# Side-chain changes in a minibinder against a *Taylorella asinigenitalis* peptidylprolyl isomerase

The surface that the binder covers on the peptidylprolyl isomerase of *Taylorella asinigenitalis* is built mostly from strands and loops, with a small contribution from helices. It presents aromatic and aliphatic side chains alongside acidic residues and an arginine. The binder, a chain of 63 residues, meets it mainly through its first and third helices.

Target sequence: MTSRDDKTIHNDSYLTLHYKILLGTGALPAEEFINTFNGPPATLHMGSGQWAETMEAPLIGHKEGDHFSFVLSAAEAFGERNPELVQTIFEDAVINGSDDIPVFEINDRIEFTAPNGSRYSGLFKGRDGENVIIDFNHPLAGQALHIEVKIIGVM

Starting binder sequence: SNEDYKPLSAKKVKDWVEIFSVGKNEEERKKFKEKVKKFIEENGSITLRDIMKIYILLYILKQ

Predicted structure:
Amino acid sequence: MTSRDDKTIHNDSYLTLHYKILLGTGALPAEEFINTFNGPPATLHMGSGQWAETMEAPLIGHKEGDHFSFVLSAAEAFGERNPELVQTIFEDAVINGSDDIPVFEINDRIEFTAPNGSRYSGLFKGRDGENVIIDFNHPLAGQALHIEVKIIGVM
Amino acid sequence: SNEDYKPLSAKKVKDWVEIFSVGKNEEERKKFKEKVKKFIEENGSITLRDIMKIYILLYILKQ
Repeated sequence: MTSRDDKTIHNDSYLTLHYKILLGTGALPAEEFINTFNGPPATLHMGSGQWAETMEAPLIGHKEGDHFSFVLSAAEAFGERNPELVQTIFEDAVINGSDDIPVFEINDRIEFTAPNGSRYSGLFKGRDGENVIIDFNHPLAGQALHIEVKIIGVM
Repeated sequence: SNEDYKPLSAKKVKDWVEIFSVGKNEEERKKFKEKVKKFIEENGSITLRDIMKIYILLYILKQ
């Protein structure tokens, strides 16, 4: 049997492929971020650590000429959003030095120093009275990646 | 709106690089900063979408 059929992807295969990566959370078409189809194909050595494991694993068992898609869930990509990381903090705790209450814009970076001296950075999301609302989630948390792949060659 | 497509000020670039670098070690942070710097040198400006692409390429596609 030709279990290592020249055209089936397994660990240690060398690929040429096209891919698209779209960022999005659901059923509506996600906006395209990365697309190789309008240029030369990429190359990939399976199992070399070149791509994240979550990106390589779905390719196993596909063949030369295959055109397919898969999704990395938020958990597989950049993590789920954690609602506990959206904090309401008294503004004095985030205003260091002699500054008056600054005018923050949405998505300004705010550094917060916890009582134990640990520093955290998050994004300003609004105010509630004398409190500021800060999102400490990763900026891409909660986003899935939608991957389209066309296998051009397998060696 | 299309705020993700607008060129960022130098301050905003620094802010976004720091935010995306949370939880990354020194070497990872250095690589990301250098990729962002190189992009700006080659293209004259950078948007949030560009930063996101660089991040995805670096940490998902290891490029």

All structures and binding effects described here are computed, not measured. Each design is made from the best binder so far, called the reference, and is compared with it. Changes always refer to binder residues.

## D15N

The D15N variant is predicted to bind the target about as strongly as the reference, here the starting binder. Aspartate and asparagine at this position in the first helix both rest against target R109, which suggests that the contact does not need a negative charge. Nearby, binder K12 moves its salt bridge from target D108 to E105. The change is not kept.

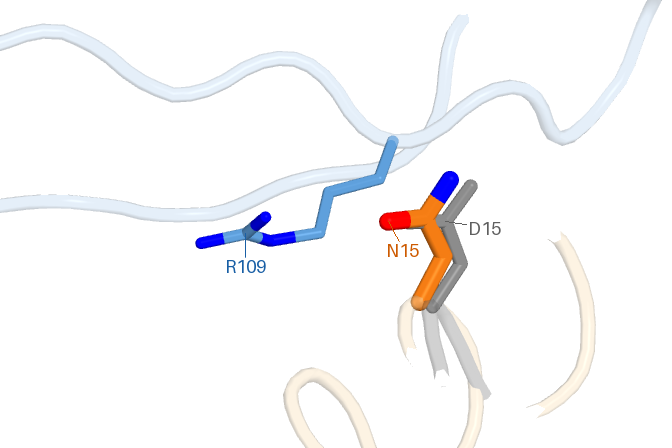
D15N beside target R109, with the old side chain in gray, the new one in orange and the target in blue. Here and below, any dashes link polar atoms that lie close in one sampled model; the text goes by what most predictions agree on, which may be fewer bonds.

## K12G and Y55L

In terms of predicted binding, K12G with Y55L makes the binder inferior to the reference. Glycine gives up the salt bridge to target D108. In the third helix, leucine still meets target F78 but loses the tyrosine's packing and hydrogen bond with target H138. Either loss could matter, as could glycine's tendency to loosen a helix. Neither change is retained.

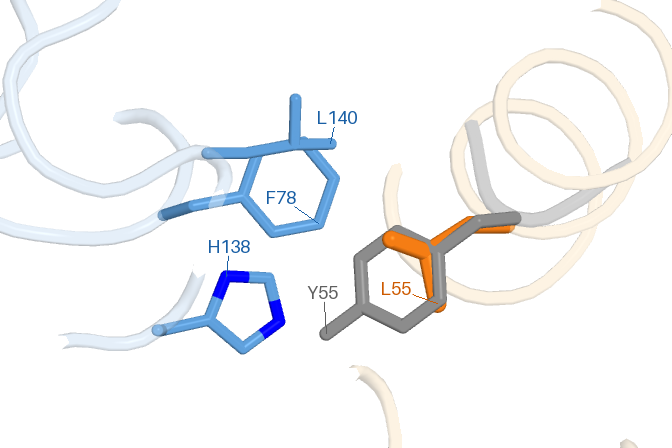
Y55L with target F78, H138 and L140.

## I19L and Y55F

Introducing I19L and Y55F gives an improvement in predicted binding. In the first helix, leucine keeps the isoleucine's contacts with target R109, S121, G122 and L123, though not P139. Phenylalanine forgoes the hydrogen bond to target H138, yet its ring stays against F78 and H138 and now reaches L140. Binder F20 also gains a backbone hydrogen bond to target H138.

An aromatic ring thus appears to suit this largely nonpolar patch without needing a hydroxyl, although the gain cannot be assigned to either change alone. Both are carried into the new reference.

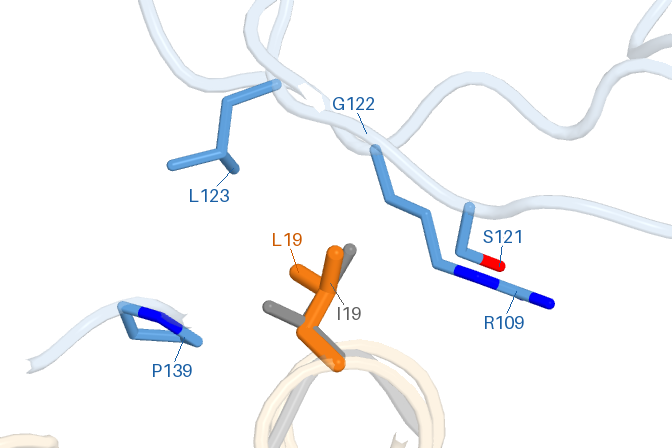
I19L among target R109, S121, G122, L123 and P139.

## A10E

The A10E variant is expected to bind about as well as the reference. Position 10 lies in the first helix, and neither alanine nor glutamate there makes lasting contact with the target, so the added charge presumably has nothing to act on. Alanine stays.

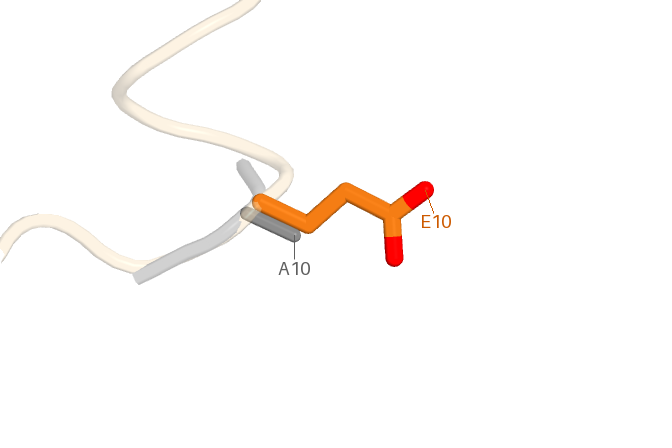
A10E, with no target residue near enough to be drawn.

## K11Y and W16D

For modelled binding, K11Y with W16D leaves the binder far inferior to the reference. In the first helix, tyrosine replaces an unengaged lysine, lying against target E111 and hydrogen bonding to it. Aspartate, however, abandons the tryptophan's contacts with target L123 and P139. The binder shifts on the surface, and its D15 and E18 leave target R109. Replacing a broad ring with a small charged group beside nonpolar residues is the likelier cause, though it is not isolated. The pair is discarded.

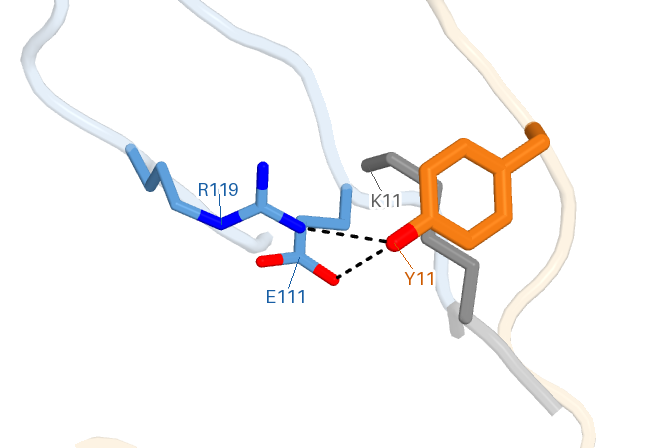
K11Y near target E111 and R119, with the old binder laid onto the new pose.

## I60L

Introducing I60L produces no clear shift in predicted binding. Near the end of the third helix, leucine preserves the main-chain hydrogen bond to target A52 and the contact with F78, but no longer meets target M55 or L145. New contacts elsewhere, from binder M52 to target L23 and binder I56 to target L140, may compensate. The reference keeps isoleucine.

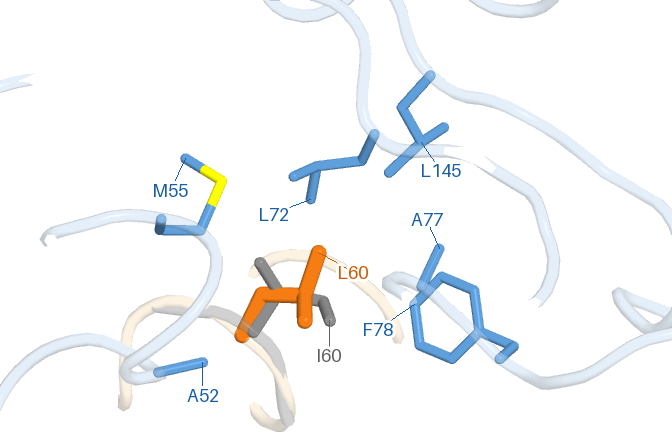
I60L with target A52, M55, F78 and L145 among its neighbours.

## F20Q and I60V

The variant carrying F20Q and I60V is predicted to bind far less strongly than the reference. It cannot be placed reliably on the target, so its contacts are unknown. In the reference, binder F20 covers target H138, P139 and L140, while binder I60 meets target M55, F78 and L145. A polar amide and a shorter branch would plausibly weaken the nonpolar packing of both helices at once. Neither is adopted.

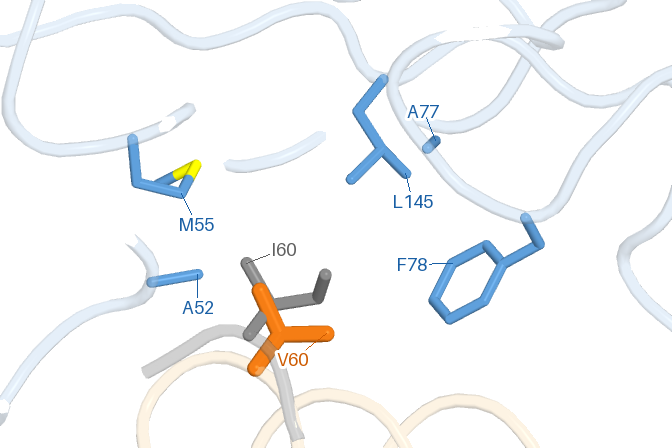
I60V with target A52, M55, A77, F78 and L145.

## L57Y and K62M

In computed binding, L57Y with K62M renders the binder inferior to the reference. Leucine in the third helix sits against target I34, which the bulkier tyrosine only grazes. In the following loop, lysine lies along target Q50 and W51, whereas methionine merely brushes Q50. Binder L61 also loses target M55. Looser packing at this end of the chain may explain the decline, and the reference stands.

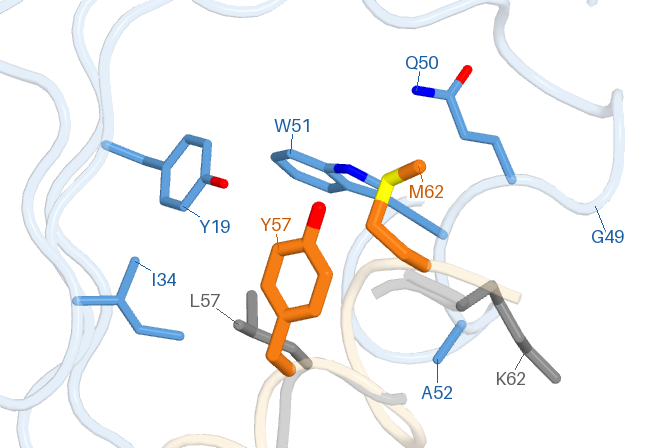
L57Y and K62M near target I34, Q50 and W51.

## M52K

Introducing M52K brings an improvement in predicted binding. In the reference, this third-helix methionine touches target F33; lysine touches both F33 and L140. Binder L19 also gains target P139 and binder I56 gains target I21, while binder L61 loses target M55.

No salt bridge appears, so the lysine seems to pack through the hydrocarbon part of its side chain, perhaps leaving its charge in water. The gain belongs to this single change, though it may act partly through the neighbouring adjustments. This design becomes the reference.

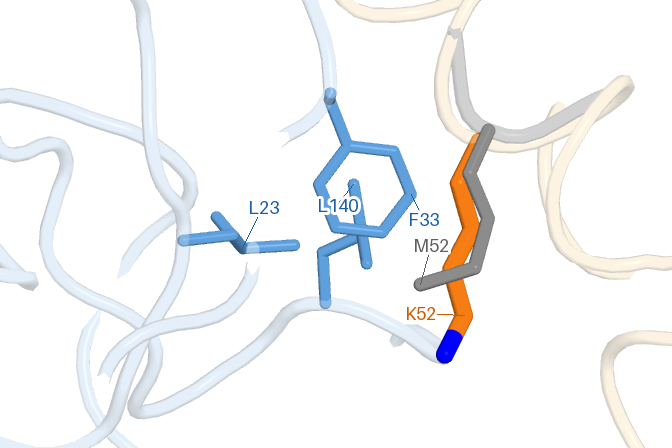
M52K beside target L23, F33 and L140.

## K52A and Q63P

With K52A and Q63P, the binder is expected to bind far more weakly than the reference. Alanine retains target F33 but falls short of L140, and the terminal proline loses the glutamine's faint contact with target Y19 and W51. Binder I56 also parts from target I21, and binder K62 from target W51. This fits a need for length at binder position 52, but proline may share the responsibility. Both changes are dropped.

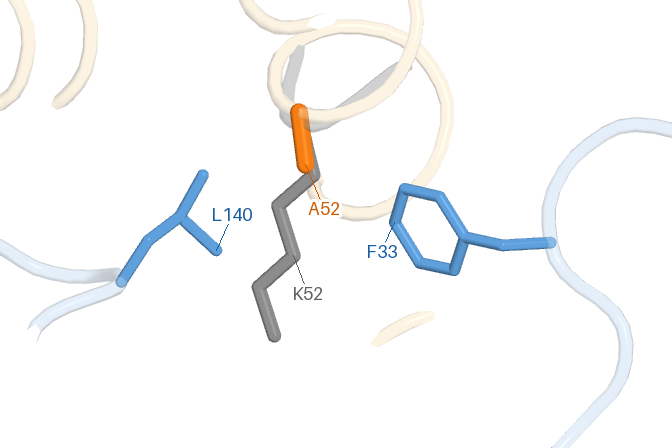
K52A beside target F33 and L140.

## D15E

In terms of predicted binding, D15E puts the binder on par with the reference. Aspartate forms a salt bridge with target R109 in the current reference. The longer glutamate still lies against that arginine but hydrogen bonds to its backbone instead, and approaches the like charge of target D108. These effects may roughly cancel, and aspartate remains.

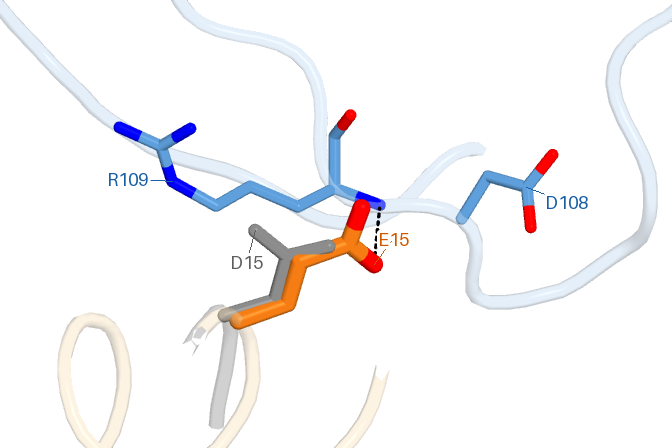
D15E with target D108 and R109.

## Y5H

Introducing Y5H yields no appreciable shift in modelled binding. From the binder's opening loop, histidine hydrogen bonds to target E31 just as tyrosine does, so either polar ring appears adequate. The reference is unchanged.

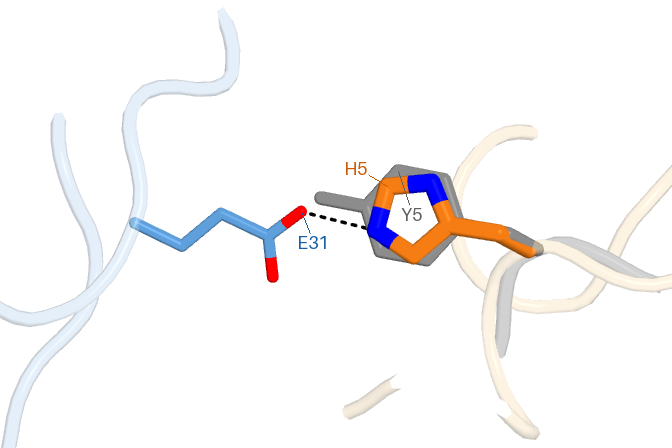
Y5H beside target E31.

## K52L and I56A

The variant with K52L and I56A is computed to bind much less strongly than the reference. Leucine preserves the lysine's contacts with target F33 and L140. One helical turn away, isoleucine spans target I21, L23, F33, I34 and F78, of which alanine reaches only F33. Binder F20 also loses its backbone hydrogen bond to target H138. An underfilled hydrophobic pocket is the most plausible explanation, although I56A is not tested alone. The pair is set aside.

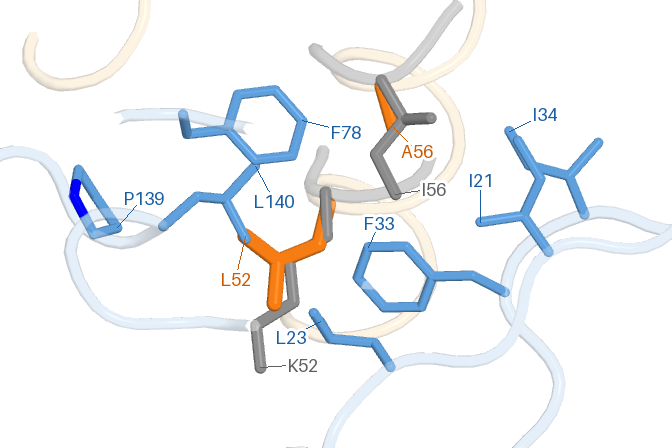
K52L and I56A among target I21, L23, F33, I34, F78 and L140.

## D15E and L19M

For expected binding, D15E with L19M leaves the binder level with the reference. Glutamate again trades the salt bridge with target R109 for a hydrogen bond to its backbone, close to target D108. Methionine reproduces the leucine's contacts with target R109, S121, G122, L123 and P139, suggesting that this patch accepts different nonpolar chains of similar size. Neither change is carried forward.

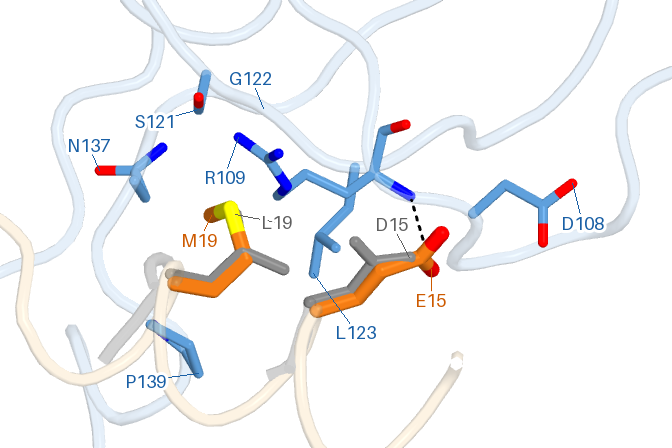
D15E and L19M with target D108, R109, S121, L123 and P139.

## E18M

Introducing E18M causes no real shift in predicted binding. This first-helix glutamate leans on target R109 without forming a salt bridge, and methionine does the same, so the charge seems dispensable. Glutamate is retained.

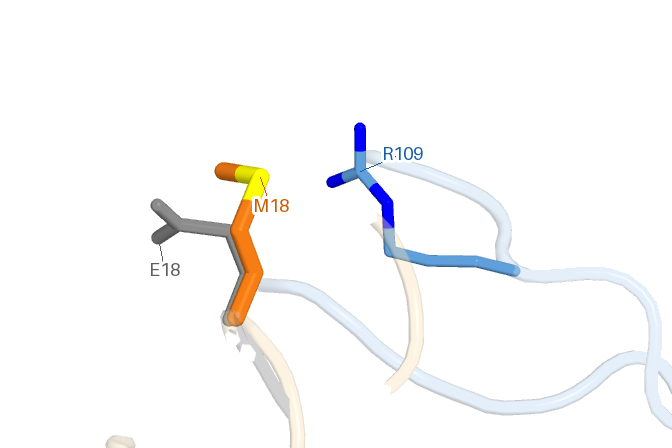
E18M beside target R109.

## E18N

The E18N variant is modelled as binding about as strongly as the reference. The shorter, polar asparagine also maintains the contact with target R109. With acidic, nonpolar and amide side chains faring alike, the position appears permissive. The change is not taken up.

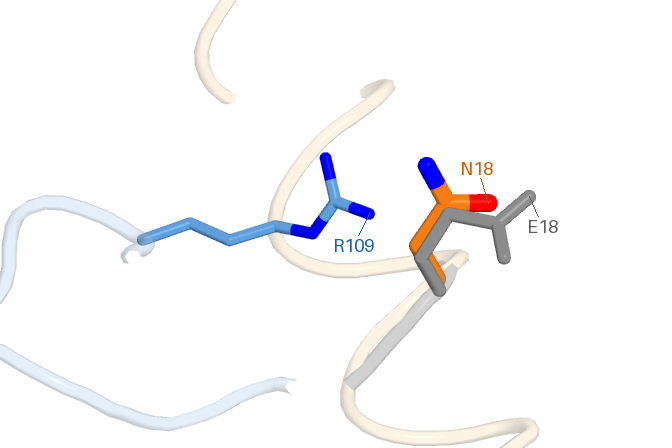
E18N beside target R109.

## L19F and I56Y

In predicted binding, L19F with I56Y makes the binder far inferior to the reference. No dependable arrangement of the complex emerges, so the new contacts cannot be described. Both changes put rings where aliphatic chains fit, binder L19 against the target strand from S121 to L123 and binder I56 in the pocket that includes target F33 and F78. Crowding at either site is a reasonable inference. The reference holds.

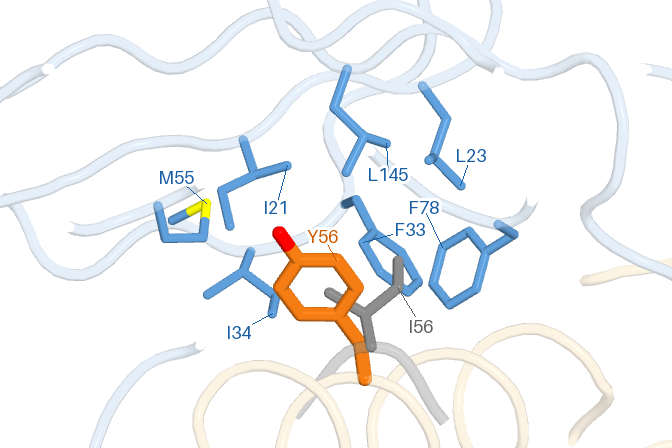
I56Y among target I21, L23, F33, I34 and F78.

## D15N and K53L

Introducing D15N and K53L gives no evident shift in computed binding. Asparagine replaces the salt bridge to target R109 with a hydrogen bond. In the third helix, leucine keeps the lysine's contact with target I34 and adds F33, while binder I56 loses target I34. Packing seems to be redistributed more than increased, and neither change is kept.

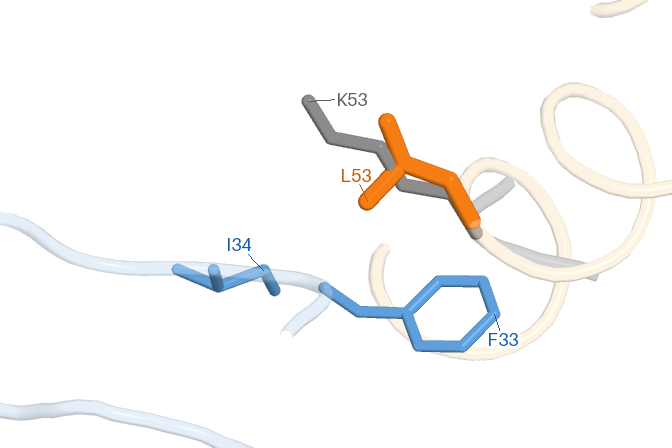
K53L beside target F33 and I34.

## R49Q and I56L

The variant bearing R49Q and I56L is predicted to bind less strongly than the reference. In the third helix, glutamine stays against target F33 but lacks the arginine's salt bridge to target E31 and hydrogen bond to the E32 backbone. Leucine retains target I21 and L23 while losing F33, I34 and F78, which suggests that branching matters as well as size. Either set of losses could account for the result, and the pair is rejected.

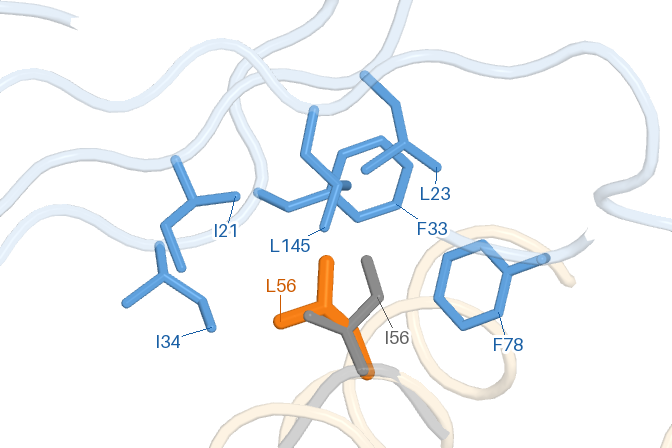
I56L among target I21, L23, F33, I34, F78 and L145.

## The binder with I19L, M52K and Y55F

The best design overall carries I19L, M52K and Y55F. It is predicted to bind far better than the starting binder, and its interface is modelled with confidence.

Final binder sequence: SNEDYKPLSAKKVKDWVELFSVGKNEEERKKFKEKVKKFIEENGSITLRDIKKIFILLYILKQ

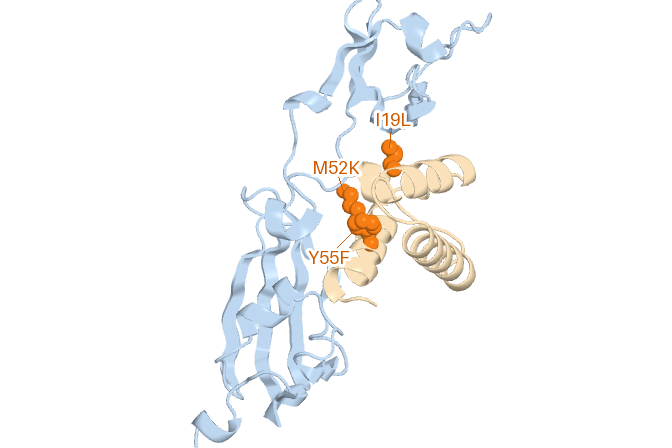
The whole final complex, with the target in pale blue, the binder in pale orange and the side chains changed by I19L, M52K and Y55F as orange spheres.

## What the target asks of a binder

The predictions favor closely fitted nonpolar packing from both contacting helices. On the binder's third helix, they favor isoleucine at 56 for the pocket formed by target I21, L23, F33, I34 and F78, phenylalanine at 55 against target F78, H138 and L140, and lysine at 52 across target F33 and L140. Only the lysine's benefit is shown by a single change. Binder position 60 accepts isoleucine or leucine. On the first helix, the favored arrangement has aromatic W16 and F20 around target P139, with a medium-sized nonpolar residue such as leucine or methionine at binder position 19.

Binder positions 5, 10, 15, 18 and 53 tolerate the replacements tried, without predicted gain. Binder K12 and R49, which pair with target D108 and E31, seem worth preserving, as do binder L57 and K62. The predictions argue against shrinking binder positions 52, 55 or 56, altering the branching at 56, placing polar residues at 16 or 20, and introducing rings at 19 or 56. Each of these cautions rests on paired changes, so the share of any one position remains an inference.